# Minibinder variants against a bacterial transcriptional regulator

The target is a transcriptional regulator from bacteria.

Target sequence: MKTYIINSNCIYNEGKYELRTVSNSQVIKMTAMRAKCLSFIIENAHLEIIERQKITTALWGSRSHYVNDANLTQILYLIRRDLKALGINDLFITIPRQGLKVNSDITIIATDSETKGRKKQIVRQTIAALTTVFSVTLGSLMYLHIH

Starting binder sequence: SDGVIAIFKANVRTLKYPKRKLQKMVKEFREELKVNERIGDKEKAKENREYIAENETYIRIAEIMIAATEALIAAIEAQQ

Predicted structure:
């Protein structure tokens, strides 16, 4: 159900397994496994390095022990190909013997209804903080006035 | 009084955290607004402009309360 805007040019719809340009001129459908991999990379983009083993575990679970590097390498190649076709180069790079690094120059913004709900919660928390500080300040000033 | 000064200092900290979160959220709304305008989605663009204005209002209120609280701390300290 999540939708992501990548670098202001590409829309990734997780639920539809779909990458599209914001101009709507080009649409690429992905397999479920490729979309799952892309979602994992996006969700872990804050990490300095995304270890390959963590990716294989996320995709294949307990069977990740039996999956060879060629399977993941092909999925990553296909993701890069799809993104390049839509004008997104170098979303992530391979760091030899370590894993993947997401390019910090590329912006990724979640725009789904779940993200909107979280943004609304932040506003509510801010109002609560303002109200609390106001009440405490008034009480403290009244105390100082009396004493 | 040292107790009131400690309370007011805690109030400043209580406001700074949500202010920083709102500032980050405004930055995200502005990036989304750029896309809405490029694709011509007038309804989403209007929605995001309203969210930005609302959050900037709360940021301004928090800044005013922080500045007022810091002024109160300074005034109390000057009486000592």

All structures and binding effects described here come from computation, not from measurement.

## 1. N11W

Swapping binder Asn11 for tryptophan reduces predicted binding, so the starting design stays. Asn11, on the first helix, lies against target Val133 and hydrogen bonds to Thr137. The variant cannot be placed reliably on the target, which suggests that an indole ring is too bulky here.

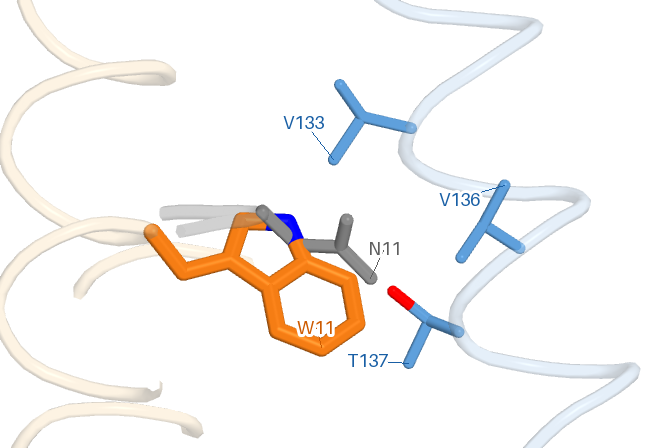
The N11W swap, with the old side chain in gray, the new one in orange, and target Val133, Val136 and Thr137 in blue. The close-ups each come from a single predicted structure, whose polar contacts are dashed; the text goes by what most predictions agree on, which may be fewer bonds.

## 2. F8P and L22T

The calculation strongly disfavors F8P with L22T, and neither is kept. On the binder's first helix, Phe8 covers target Thr137 and Ser140, while Leu22 meets target Thr126. No dependable complex emerges after the swaps. Proline tends to break helices and threonine offers less nonpolar surface than leucine, so either could be responsible.

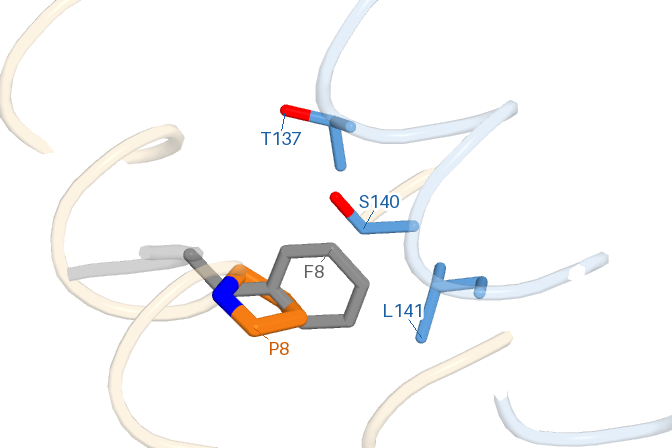
F8P beside target Thr137, Ser140 and Leu141.

## 3. Y51M and L72R

With Y51M and L72R, both on the second helix, predicted binding is improved, and this becomes the best design so far. Binder Tyr51 hydrogen bonds to target Lys116, whereas Met51 finds a nonpolar partner in target Val123. Binder Arg72 retains leucine's contact with target Leu141 and also reaches His145, forming a hydrogen bond.

The binder shifts as well, and its Asn11 trades a hydrogen bond with target Thr137 for one with Ser140. The gain could come from either swap or from the new seating.

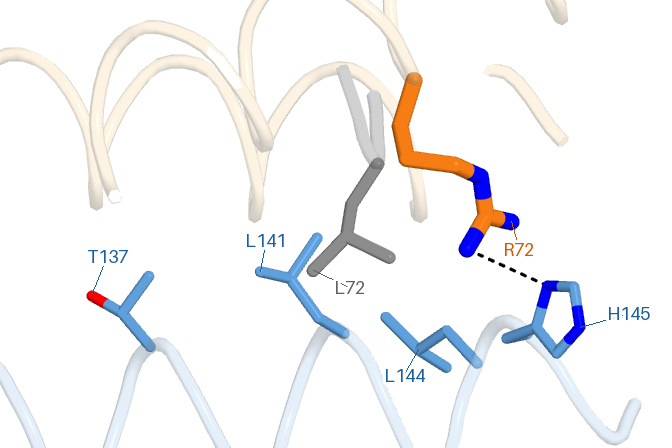
L72R with target Thr137, Leu141, Leu144 and His145.

## 4. V35S and Y58M

The variant carrying V35S and Y58M underperforms in silico and is dropped. Binder Val35, on the first helix, nestles among target Ile5, Ser8 and Val22, but serine holds no lasting contact there. On the second helix, Met58 keeps tyrosine's target partners, Ile127 and Phe134, and adds Leu130. Lost nonpolar contact at position 35 seems the likelier cause, especially as binder Glu31 and Glu32 also lose contacts nearby.

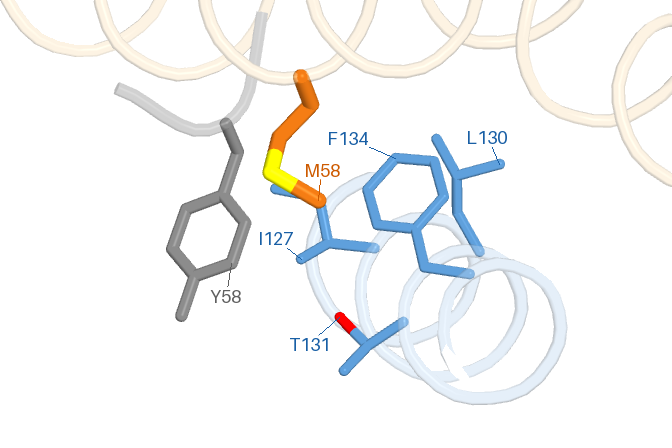
Y58M among target Ile127, Leu130, Thr131 and Phe134.

## 5. M25N

M25N is favored by the calculation and is carried forward. Midway along the binder's first helix, Met25 rests against target Lys119 and Val123. Asparagine gives up Val123 but stays against Lys119 and hydrogen bonds to its backbone, an interaction that plausibly explains the gain. The binder also shifts, restoring the contact of its Phe8 and the hydrogen bond of its Asn11 with target Thr137.

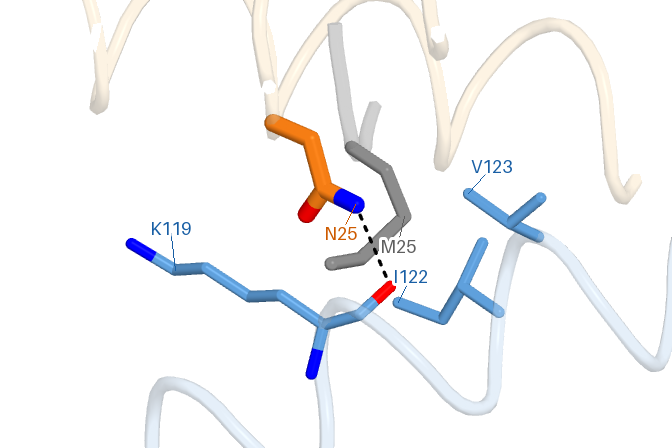
M25N near target Lys119, Ile122 and Val123.

## 6. N11L and V35L

Combining N11L with V35L greatly reduces predicted binding, and the best design so far stands. The variant has no reliable bound arrangement. Leucine cannot form the hydrogen bond from binder Asn11 to target Thr137, and at position 35 it may crowd the space bounded by target Ile5, Ser8 and Val22. The two effects cannot be separated.

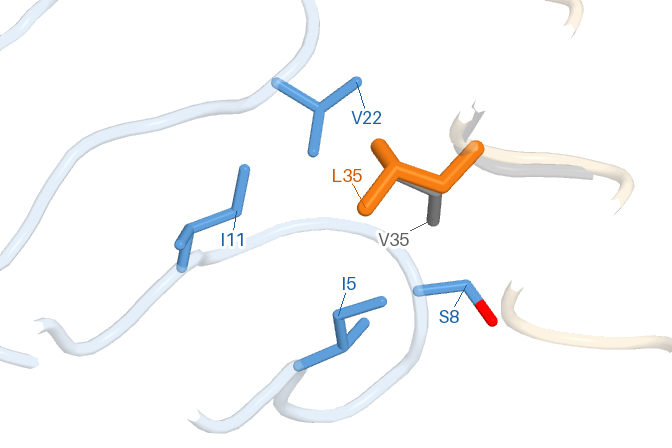
V35L, with the variant overlaid on the earlier design's pose, beside target Ile5, Ser8, Ile11 and Val22.

## 7. E32K

The single swap E32K underperforms by a wide margin in silico and is discarded. Glu32, on the binder's first helix, touches target Ile5 and Thr111. Lysine puts a positive charge close to target Lys2 and Lys119, so repulsion is the likely problem. The binder moves, and its Glu28, Glu31 and Val35 lose their respective interactions with target Ile109, Ser8 and Ile5.

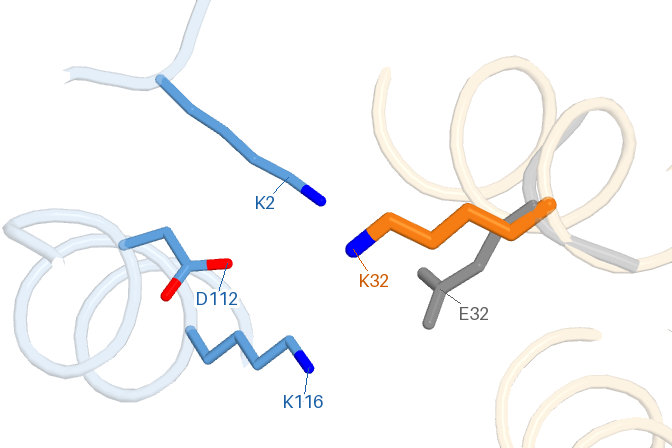
E32K, with the old binder overlaid on the new pose, near target Lys2, Asp112 and Lys116.

## 8. L22Q and I39W

Predicted binding falls sharply when L22Q and I39W are made together, so both are left behind. Binder Leu22 fits against target Ile122, Val123 and Thr126, while glutamine keeps only Thr126, with a hydrogen bond. Later in the same helix, Ile39 just grazes target Val22, and tryptophan spreads across Ile11, Arg20 and Val22. Binder Met65 also loses target Leu130 and Phe134. The added contacts may not repay the lost hydrophobic ones, or the large ring may itself disturb the fit.

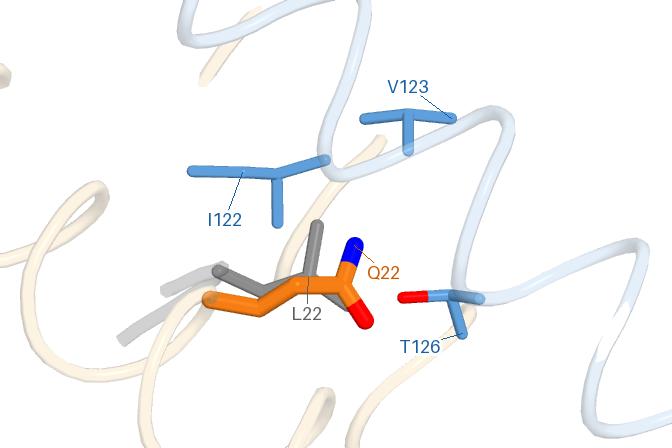
L22Q facing target Ile122, Val123 and Thr126.

## 9. E31I and I76L

The variant with E31I and I76L outperforms the best design so far in silico and replaces it. Binder Glu31 hydrogen bonds to target Ser8 and touches Ile109. Isoleucine loses that bond but lies against both residues, and a nonpolar side chain may better suit Ile109, which sits on a strand. Position 76, on the binder's second helix, has no persistent target contact before or after, although an indirect contribution remains possible.

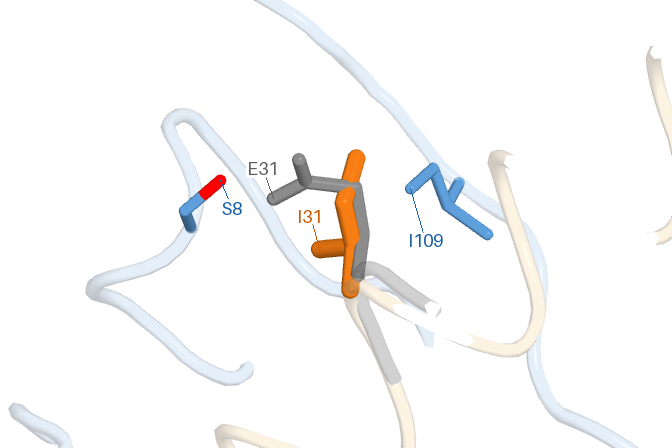
E31I next to target Ser8 and Ile109.

## 10. T14N and E47Y

Together, T14N and E47Y are disfavored by the calculation and are not retained. Binder position 14 touches target Val133 with either side chain. Glu47, on the second helix, forms a salt bridge with target Lys116, whereas tyrosine leans on that lysine and hydrogen bonds to its backbone. Losing the charge pair is a reasonable explanation, though the binder also shifts, rearranging the contacts of its Phe8 and Asn11.

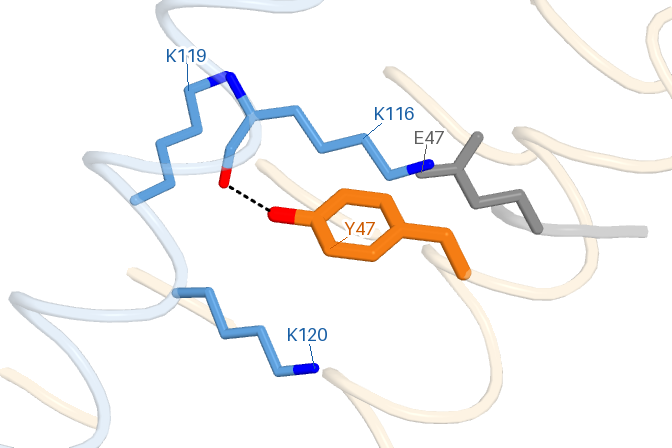
E47Y with target Lys116, Lys119 and Lys120.

## 11. V35A and E47L

Pairing V35A with E47L causes a large reduction in predicted binding, and the variant is set aside. It yields no trustworthy complex, so only the old contacts offer clues. Alanine is probably too small to replace binder Val35 against target Ile5, Ile11 and Val22, and leucine cannot reproduce the salt bridge from binder Glu47 to target Lys116.

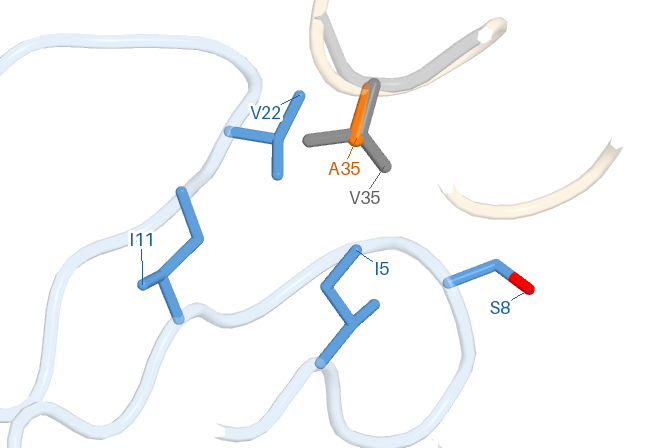
V35A, with the variant superimposed on the earlier design's pose, beside target Ile5, Ser8, Ile11 and Val22.

## 12. R38A

R38A leaves predicted binding essentially unchanged, and arginine stays. Late in the binder's first helix, Arg38 lies against target Val22, which alanine only brushes. That contact appears to contribute little.

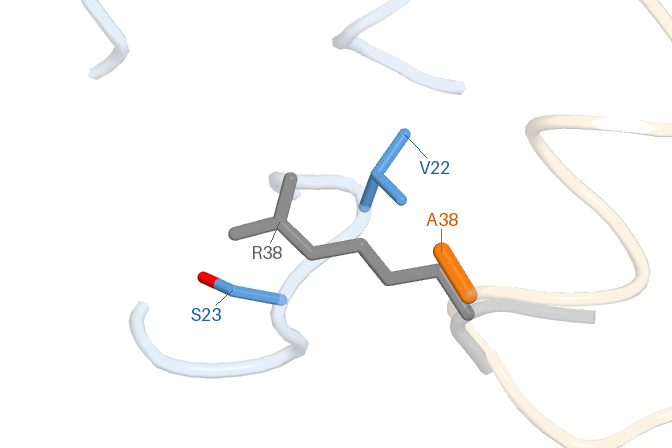
R38A near target Val22 and Ser23.

## 13. T14I

The calculation has no clear preference for or against T14I, and the swap is not adopted. Threonine and isoleucine at this first-helix position both touch target Val133. Both are branched near the backbone, and the threonine hydroxyl seems dispensable.

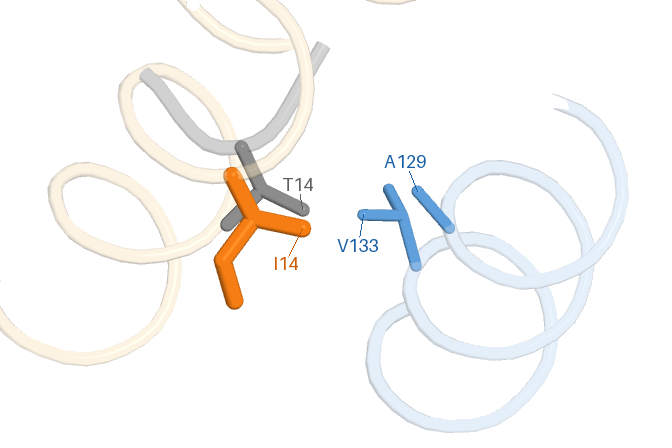
T14I alongside target Ala129 and Val133.

## 14. N25V and R72V

With N25V and R72V, predicted binding is reduced, so binder Asn25 and Arg72 remain. Val25 touches target Lys119 and Ile122 but cannot make asparagine's hydrogen bond to the Lys119 backbone. The short Val72 no longer reaches target Leu141. Either loss could matter, and gains elsewhere, including a salt bridge from binder Glu32 to target Lys119, apparently do not compensate.

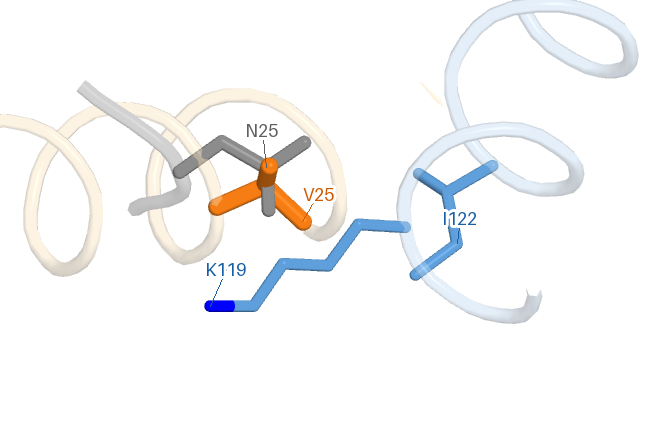
N25V beside target Lys119 and Ile122.

## 15. E32Y and A62V

E32Y with A62V is heavily disfavored by the calculation, and neither goes forward. Binder Tyr32 keeps glutamate's contacts with target Ile5 and Thr111, adds Ile109, Ala110 and Lys119, and hydrogen bonds to the Ala110 backbone. However, the salt bridge to target Lys116 disappears. On the binder's second helix, Val62 presses against target Leu130, which alanine hardly reaches. As with E32K, the missing negative charge may be decisive, though crowding by valine cannot be excluded.

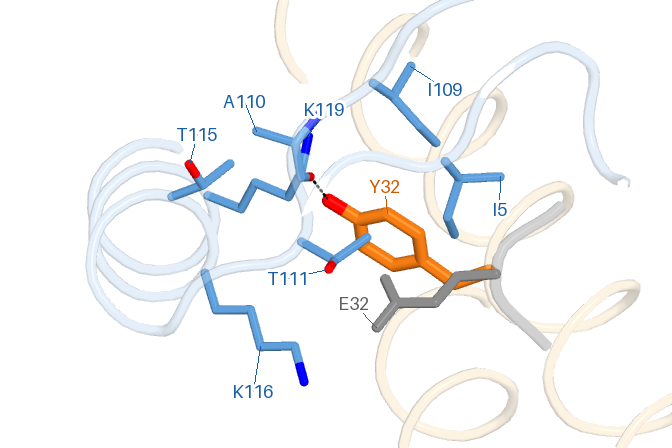
E32Y amid target Ile5, Ile109, Ala110, Thr111, Thr115, Lys116 and Lys119.

## 16. N11D and T14F

The variant with N11D and T14F performs about as well in silico as the best design so far, which is retained. Binder Asp11 still touches target Val133 but lacks the hydrogen bond to Thr137. Binder Phe14 extends beyond target Val133 to Ala129 and Thr132. Elsewhere, binder Phe8 loses target Thr137, and binder Arg72 loses target Leu141. The ring may offset these losses, or size may matter more than hydrogen bonding at position 11.

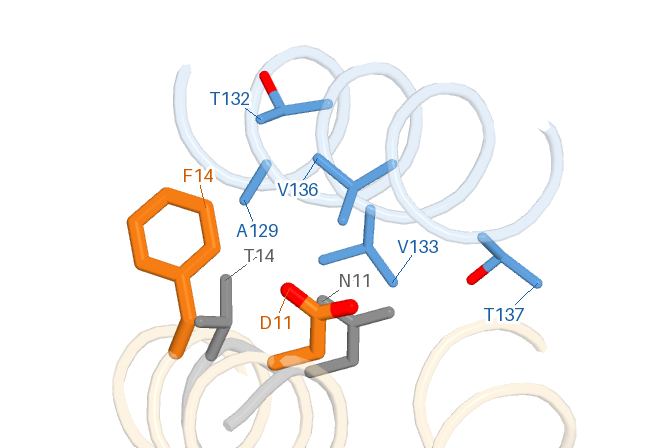
N11D and T14F with target Ala129, Thr132, Val133, Val136 and Thr137.

## The best design and what the predictions favor

The best design overall is variant 9, which carries M25N, E31I, Y51M, L72R and I76L. It far outperforms the starting design in silico, and its interface is predicted with confidence.

Final binder sequence: SDGVIAIFKANVRTLKYPKRKLQKNVKEFRIELKVNERIGDKEKAKENREMIAENETYIRIAEIMIAATEARIAALEAQQ

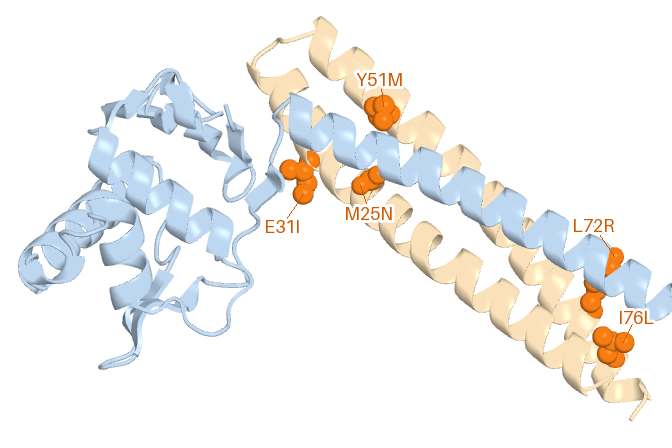
The whole final complex, with the target in pale blue, the binder in pale orange, and side chains that differ from the start as orange spheres.

The predictions favor a largely nonpolar binder face along the target's helical stretch from Ile122 to Leu144. Binder Val4, Phe8, Leu15, Pro18 and Leu22 supply it from the first helix, and Tyr58, Ile61 and Met65 from the second. Against the target's strands, valine is preferred at binder position 35, where serine, alanine and leucine all appear in disfavored pairs of swaps. Binder Ile31 nearby belongs to a favored pair, as do Met51 and Arg72 on the second helix.

Around target Lys116 and Lys119, the calculation favors polar partners: glutamates at binder positions 32 and 47 for salt bridges, and asparagine at 25 for a hydrogen bond to the target backbone. Single swaps support this at 25 and 32, while the evidence at 47 comes from pairs. Binder position 11 appears to suit a compact polar side chain, whereas 14 tolerates isoleucine and 38 tolerates alanine.

The predictions argue most directly against a positive charge at binder position 32 and a bulky ring at 11. Paired swaps also caution against proline at 8, polar replacements for Leu22, and giving up a salt bridge to target Lys116 in exchange for a larger neutral side chain.